Side-chain edits in a minibinder against a Runella LytTR-type protein

The target was an HTH LytTR-type domain-containing protein from Runella, or possibly one domain of it: MMHGLQIPNQANKLWIASDEIVALRSVRNYTEIIHTNGKKFLFSRTLKIVAQRLAASEQFFRVSRGSFINLSQVSHYCQIDFSLEIHLSNGEVEVVSRRRQMDFLTAFAKVNKAS

The starting design was a minibinder of 87 residues: SETVSFKEMIRLFRMVIKKLKGGKYKKISLNFPEPDAKNLLQRMKRAGPEEGEVKEIIRLFKLLKKLFNVKVEKKKGKVILTFRPKQ

Predicted starting complex, target first:
């Protein structure tokens, strides 16, 4: 099943597959979509709505109140004492709150258990 | 699954040295999905030990083993490198 978002792009509509999304961030009433190609797109829907549209893909994990990451775009993660840093395919780093660390580890293991 | 680059491995090893030598941290682990760790090793083997970035990775890992207690584990579909200050 193909999951993704259709967003306006000037005179045309742009399709972004969920596999092409690194992260989603809340920007006021908009969602910033961080693409694997390095570009950022601003979508006129709230983060809640966008995350709901992508929920069936089971690839997205909420790292903070205003941010989701695509678990399939995690390159690696580092545990530094009791802190957890997630390194994404685009080089960005997300710090996971203590309360979300076990949930992240569980979700990440589930997505990466394929092989 | 995204694979880690040679430059990122160099950066990670340098980060471990910096943080643990500073005395503030007690443990750092680097966690890689097993397929990505295998891919990295295959790319290093293909490039050879004299390739500049591969040579630096090898040098840094030898230095890490001299400076710290290093544990290499393979479990739950991951390769885990754990570094602790000696004594």
């Amino acid at each position: 099943m193909m999951h993704g978002l259709q967003i306006p792009n000037q005179a045309n509509k742009l399709w972004i597959a969920s596999d092409e999304i690194v992260a989603l961030r809340s920007v006021r009433n908009y969602t910033e979509i961080i693409h694997t190609n390095g570009k950022k797109f601003l979508f006129s829907r709230t983060l809640k709505i966008v995350a709901q549209r992508l929920a069936a893909s089971e690839q997205f994990f909420r790292v903070s109140r205003g941010s989701f990451i695509n678990l399939s775009q995690v390159s690696h993660y580092c545990q530094i004492d009791f802190s957890l840093e997630i390194h994404l395919s685009n080089g960005e780093v997300e710090v996971v709150s203590r309360r979300r660390q076990m949930d992240f580890l569980t979700a990440f293991a589930k997505v990466n258990k394929a092989s | 699954s995204e694979t880690v680059s040679f430059k990122e491995m160099i950066r990670l090893f340098r980060m471990v040295i910096k943080k643990l030598k500073g005395g503030k941290y007690k443990k750092i682990s680097l966690n890689f999905p097993e397929p990505d760790a295998k891919n990295l090793l295959q790319r290093m083997k293909r490039a050879g030990p004299e390739e500049g970035e591969v040579k630096e990775i090898i040098r840094l890992f030898k230095l890490l083993k001299k400076l710290f207690n290093v544990k290499v584990e393979k479990k739950k579909g991951k390769v885990i490198l754990t570094f602790r200050p000696k004594q």

The site centred on a target strand running from S75 to I80, together with nearby loop residues and a helix bearing F108, A109, N112 and K113. The binder laid its first strand alongside the target strand, with backbone hydrogen bonds joining binder K27, S29 and N31 to target D81, Q79 and Y77, respectively. The binder's first helix lay over target H76 and I80. All structures and effects described here were computed, and none was confirmed by experiment.

The first mutant carried K78L: predicted binding improved greatly over the starting design. On the binder's third strand, lysine had rested against target Y77 and formed a hydrogen bond with it. Leucine gave up that bond, stayed against Y77 and also reached target F108. A nonpolar side chain probably suited these aromatic rings better than a charged one, which is costly to withdraw from water. This mutant became the running best, the design on which further edits were made.

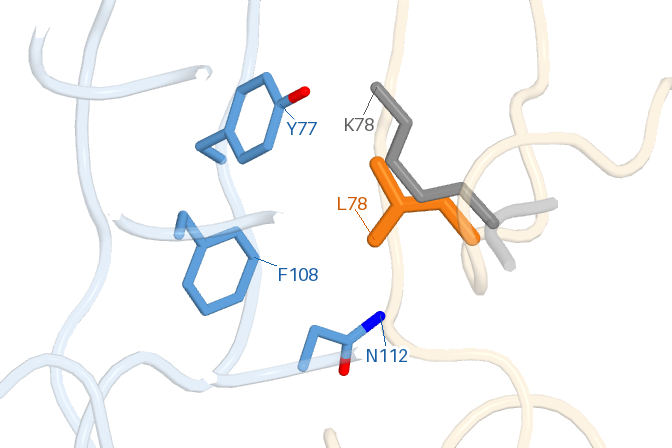
Binder edit K78L is shown with target Y77, F108 and N112, with the old side chain in gray, the new one in orange and target residues in blue. Only one of the repeated predictions is pictured each time, with dashes for its possible hydrogen bonds; some don't hold up in repeat predictions, and the text doesn't count them.

D36V was predicted to be favorable for binding and was carried forward. Both aspartate and valine, on the binder's second helix, only grazed target S75, although binder E2 gained a contact with target Q73. Removing a charge from the rim of the interface may have helped, but the contacts offered no clear explanation.

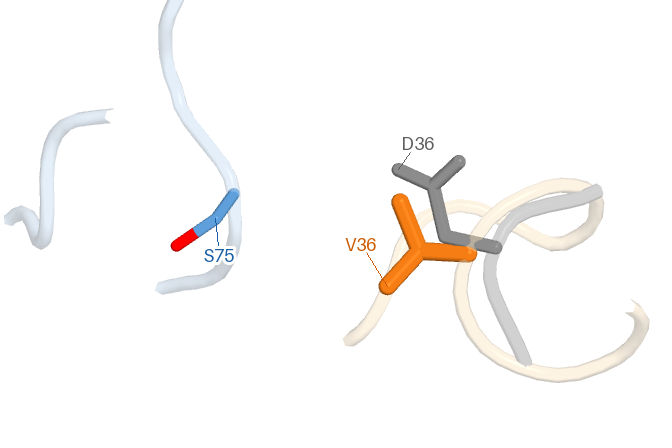
Binder edit D36V is shown beside target S75.

For the K76D mutant, predicted affinity stayed level with the running best. Lysine in this binder loop had brushed target N112, and aspartate made similarly faint contact with A109 and N112. The backbone of binder G77 lost its hydrogen bond to N112. Reversing the charge brought no net benefit in this setting, and the edit was set aside.

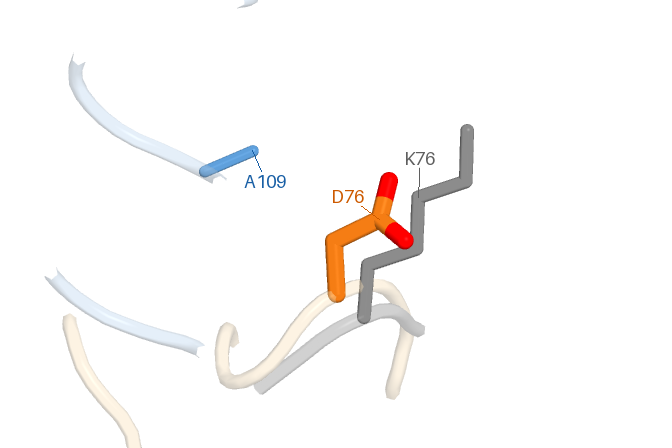
Binder edit K76D is shown beside target A109.

With N31L, modelled binding deteriorated sharply versus the running best. This first-strand asparagine had paired with target Y77 backbone to backbone, while its side chain lay against Y77 and also hydrogen bonded to that residue's backbone. Leucine preserved the pairing and the packing but could not form the side-chain bond. The cost may have come less from that missing bond than from placing a bulky, nonpolar group beside polar backbone atoms. Asparagine was retained.

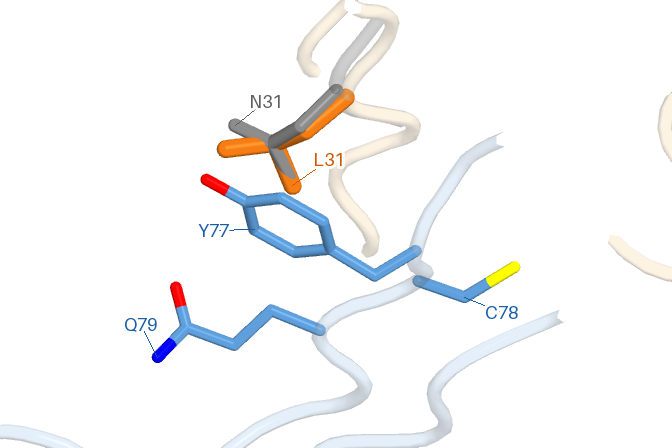
Binder edit N31L is shown with target Y77, C78 and Q79.

L78F was neutral for predicted binding. In the running best, this third-strand leucine contacted only target Y77, whereas phenylalanine extended to F108, A109 and N112 as well. Binder E8 also gained a hydrogen bond to target H87. Since the wider footprint brought no advantage, leucine apparently already supplied most of what a hydrophobic residue could offer here, and it stayed.

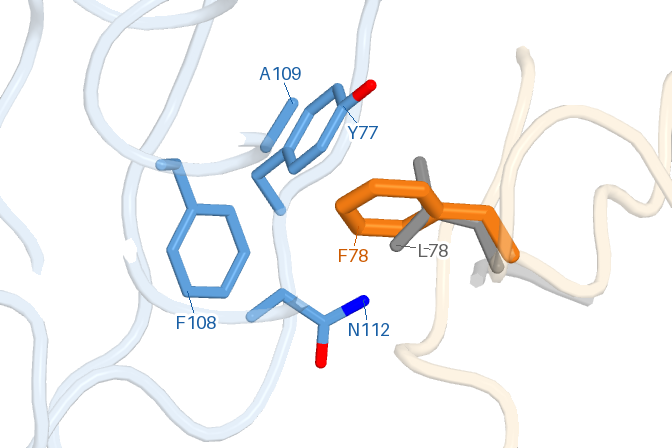
Binder edit L78F is shown with target Y77, F108, A109 and N112.

For the K26Y mutant, computed affinity was about that of the running best. This binder loop residue hydrogen bonded to target D81 through its backbone, an interaction that survived the change of side chain. Tyrosine added some contact with D81, but an aromatic ring generally gains little from lying against a carboxylate. The edit was not kept.

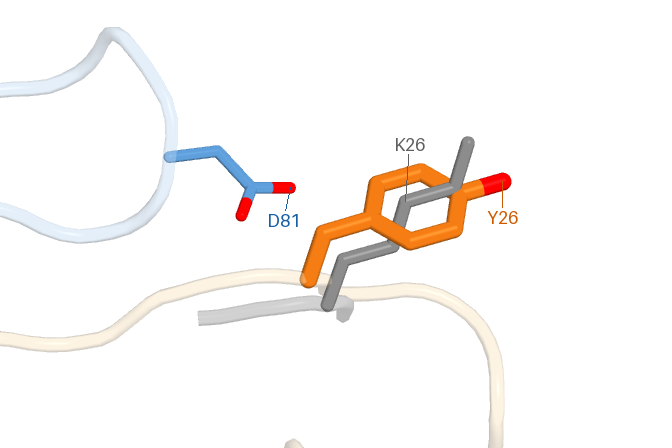
Binder edit K26Y is shown beside target D81.

The next mutant combined T3S and K27R: predicted binding held steady. Both were conservative edits in binder loops. Serine, like threonine, scarcely reached target S75, and arginine reproduced the hydrogen bonds that the lysine backbone had made to target D81. Neither side chain took on a new role, and neither edit was carried forward.

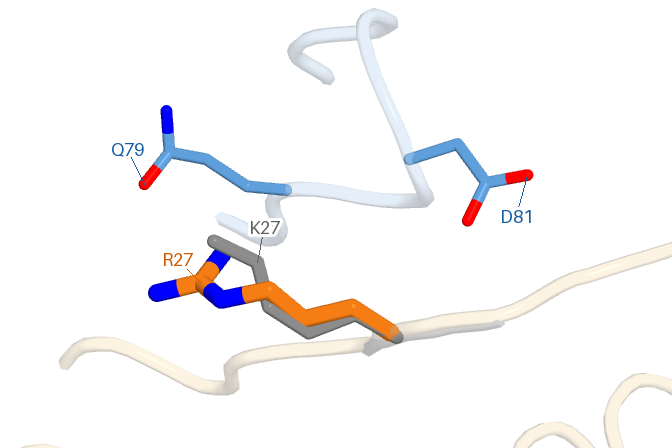
Binder edit K27R is shown with target Q79 and D81.

E2P and K76D together were predicted to be favorable for binding. Near the binder's N terminus, proline kept the contacts that glutamate had made with target Q73, V74 and S75 and added S89. In the other edited loop, D76 now settled against target A109 and formed a salt bridge with K113. Binder L78 picked up target F108 and N112, while G77 again lost its bond to N112. K76D alone had been neutral, which suggested that E2P contributed, but the aspartate had not formed its salt bridge in that mutant, so the gain may have depended on the combination. Both edits entered the running best.

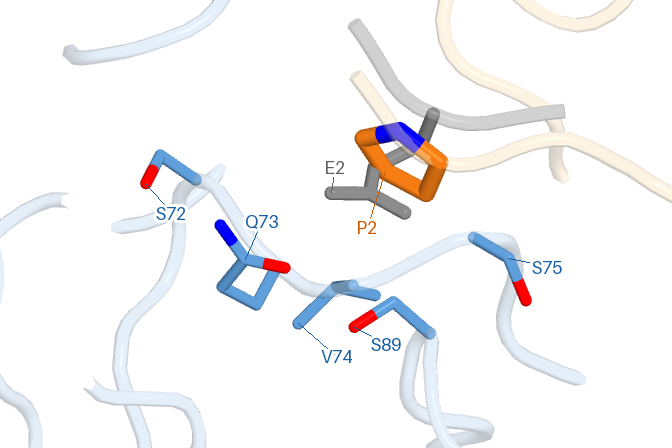
Binder edit E2P is shown with target S72, Q73, V74, S75 and S89.

For the K19Y mutant, expected affinity stayed level with the new running best. Lysine on the binder's first helix had leaned against target I80, and tyrosine did the same. The methylene groups of lysine and the ring of tyrosine can both cover a nonpolar side chain, which may be why they were interchangeable. Lysine remained.

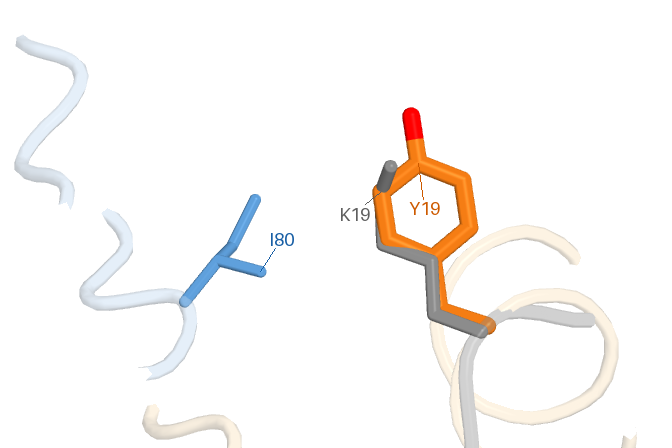
Binder edit K19Y is shown beside target I80.

With I28M, modelled binding held steady. Isoleucine and methionine each met target I80 from the binder's first strand, although binder M15 lost its own contact with I80 in the mutant. The hydrophobic cluster seemed able to accommodate a differently shaped side chain without profiting from it, and the edit was dropped.

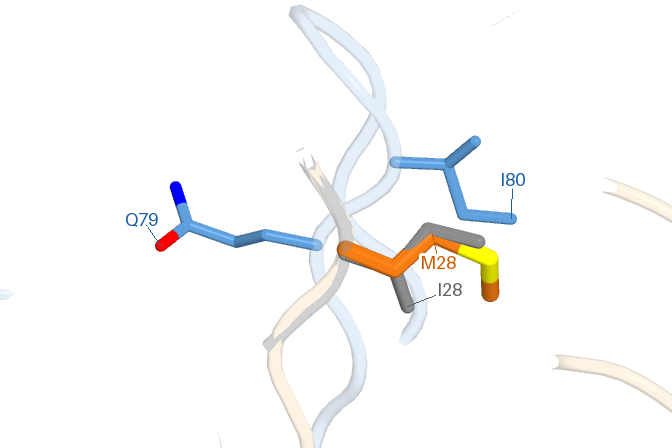
Binder edit I28M is shown with target Q79 and I80.

F32T was computed to be neutral for binding. Phenylalanine on the binder's first strand had lain against target H76, whereas the smaller threonine only skimmed S75 and H76. That so much side chain could be removed without penalty suggested that this ring contact contributed little. The running best was unchanged.

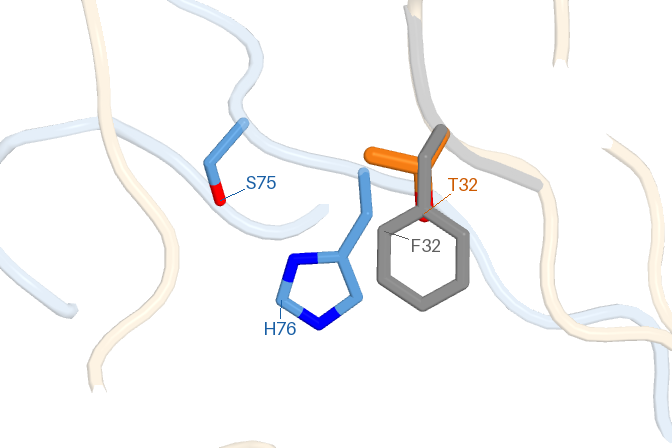
Binder edit F32T is shown with target S75 and H76.

For the mutant carrying P2A and R59K, predicted affinity stayed level. Alanine in the binder's N-terminal loop still touched target Q73 and S75 but no longer V74 or S89. Position 59, on the binder's third helix, had no lasting contact with the target as either arginine or lysine. The full footprint of proline thus appeared dispensable, though neither edit was adopted.

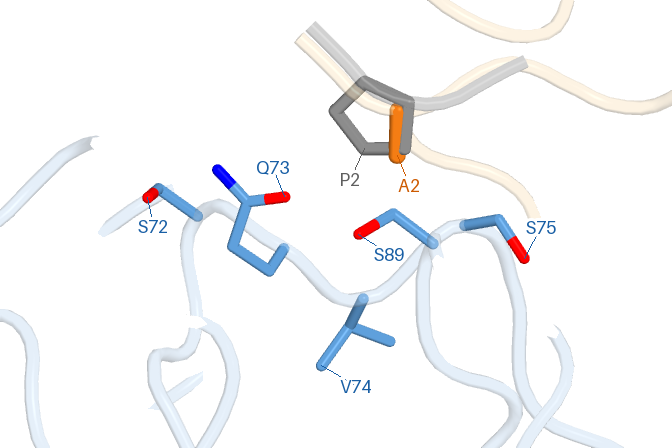
Binder edit P2A is shown with target S72, Q73, V74, S75 and S89.

Y25Q and D76N were made together in the binder's loops: computed binding held steady versus the running best. Glutamine took over the contacts of tyrosine with target I80 and D81. Asparagine stayed against target A109 and K113, with a hydrogen bond to K113 replacing the salt bridge. A neutral polar partner seemed to serve that lysine about as well as a charged one. Neither edit was kept.

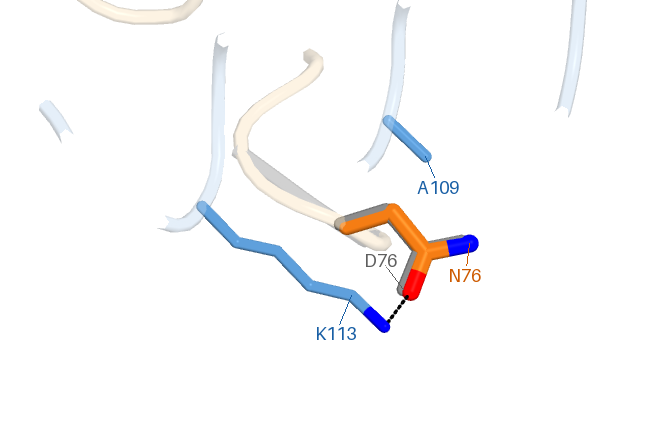
Binder edit D76N is shown with target A109 and K113.

F32T combined with P33Y was predicted to be unfavorable for binding. On the binder's first strand, threonine kept contact with target H76 and hydrogen bonded to the backbone of S75. Tyrosine, like proline before it, met target F108 and N112, and it added a bond to the backbone of L71. Elsewhere, binder S29 gained a hydrogen bond to target Q79, but binder L78 parted from target Y77. Because F32T alone had been neutral, the loss pointed to P33Y, by itself or in this pairing. The large ring may have fitted less well beside the target helix than compact, rigid proline, despite the added hydrogen bonds. Both edits were discarded.

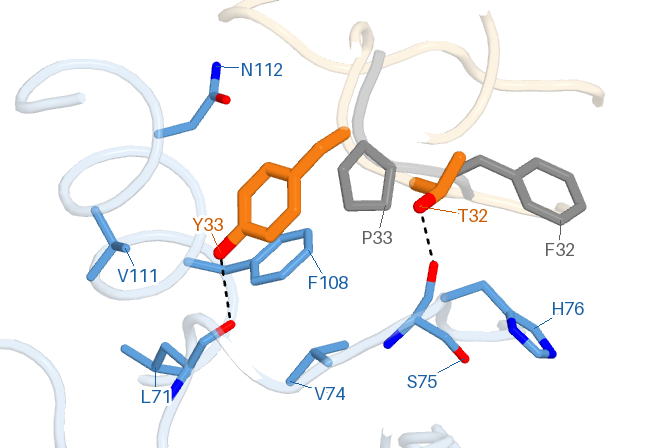
Binder edits P33Y and F32T are shown with target L71, V74, S75, H76, F108, V111 and N112.

For the mutant with Y25I and D76A, modelled affinity matched the running best. Isoleucine maintained the binder loop's contacts with target I80 and D81. Alanine lost the salt bridge and came only into glancing contact with target A109, N112 and K113, while binder S29 gained a hydrogen bond to target Q79. Unless the other changes compensated for it, the salt bridge was worth little, as is common for exposed ion pairs. The edits were not retained.

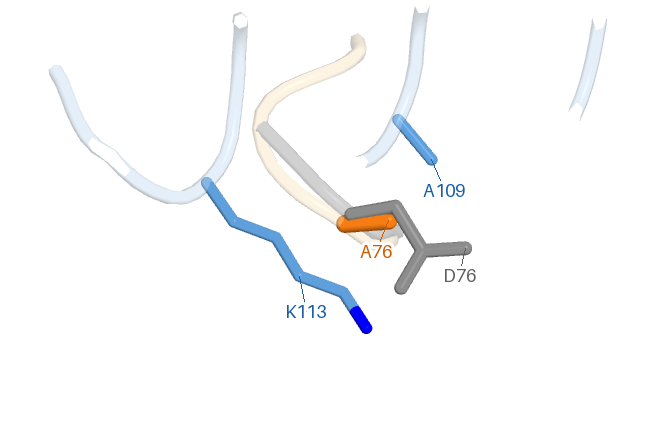
Binder edit D76A is shown with target A109 and K113.

With S29T and N31G, predicted binding held steady. Both first-strand positions kept their backbone pairing, with target Q79 and Y77 respectively, but glycine lost the packing and side-chain hydrogen bond of asparagine. Binder L78 exchanged target Y77 for A109, and binder M15 lost touch with target I80. The contrast with N31L was instructive: removing the side chain was tolerated, at least alongside S29T, so the earlier penalty more likely arose from the presence of leucine than from the absence of asparagine. The running best stood.

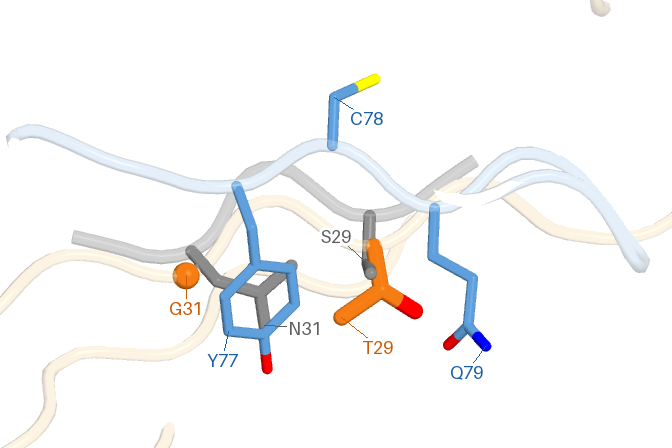
Binder edits N31G and S29T are shown with target Y77, C78 and Q79.

P2L was neutral for predicted binding. Leucine in the binder's N-terminal loop retained contact with target Q73, V74 and S89 and gave up S75. Taken with the alanine mutant, this suggested that several nonpolar side chains could serve here and that the proline ring was not required. Proline was left in place.

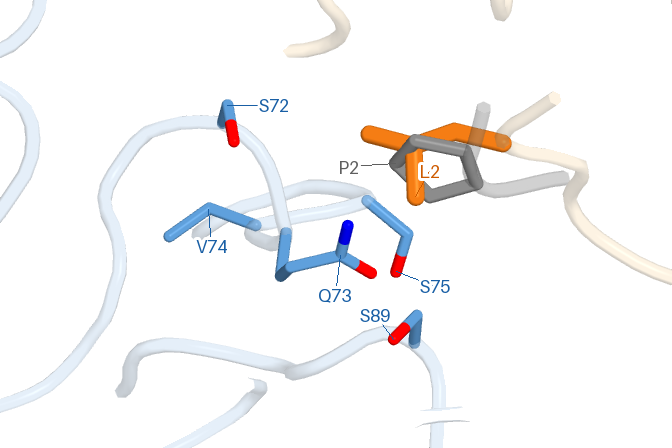
Binder edit P2L is shown with target S72, Q73, V74, S75 and S89.

For the mutant combining G22S and S29V, computed affinity stayed level. Position 22, on the binder's first helix, made no persistent contact with the target before or after. Valine, a residue well suited to strands, kept the backbone pairing with target Q79 and added side-chain contact with it. Binder G77 regained its bond to target N112, while binder L78 drew away from Y77, F108 and N112. The contacts did not explain why that withdrawal cost nothing overall, though it raised the possibility that K78L had helped partly by removing lysine. Neither edit was kept.

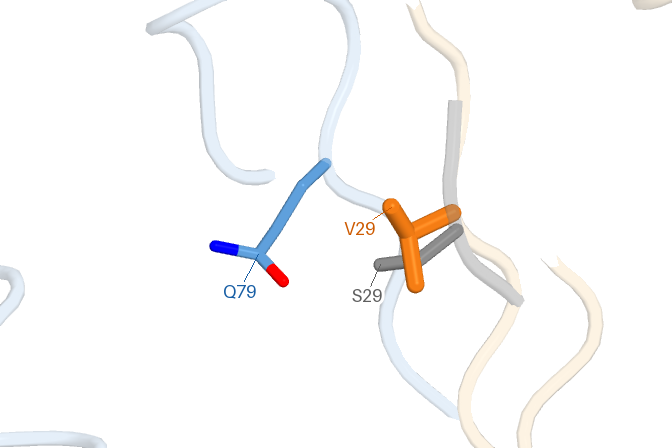
Binder edit S29V is shown beside target Q79.

The best design overall carried E2P, D36V, K76D and K78L. It was predicted to bind far better than the starting design, and its interface was modelled with confidence.

Its sequence was: SPTVSFKEMIRLFRMVIKKLKGGKYKKISLNFPEPVAKNLLQRMKRAGPEEGEVKEIIRLFKLLKKLFNVKVEKKDGLVILTFRPKQ

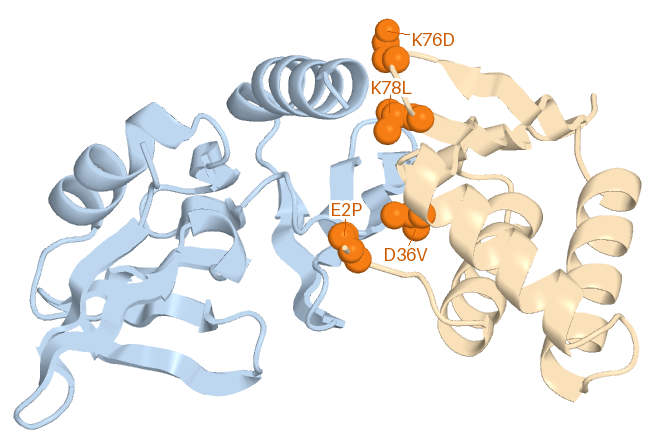
The whole final complex is shown with the target in pale blue, the binder in pale orange and the side chains that differ from the start as orange spheres.

Taken together, the predictions favored a binder that paired its backbone with target Y77, Q79 and D81 through positions 31, 29 and 27. Side chains along this stretch had some freedom, with lysine or arginine accepted at 27 and serine, threonine or valine at 29. Position 31 accepted asparagine, or glycine alongside S29T. Around the pairing, binder positions 19, 25 and 28 covered target I80 and tolerated each replacement tried, all of which offered some nonpolar surface. Binder E8 and L12 against target H76, and L30 against C78, were never varied, so their requirements remained open.

The clearest predicted preference was for a hydrophobic residue, leucine or phenylalanine, in place of lysine at binder position 78, facing target Y77 and F108. The predictions also favored valine over aspartate at 36, and a nonpolar residue at 2 combined with aspartate, asparagine or alanine at 76. They argued against leucine at 31, beside the target backbone, and against replacing proline 33 with tyrosine, at least together with F32T. Extra contacts and hydrogen bonds were not in themselves a sign of stronger predicted binding.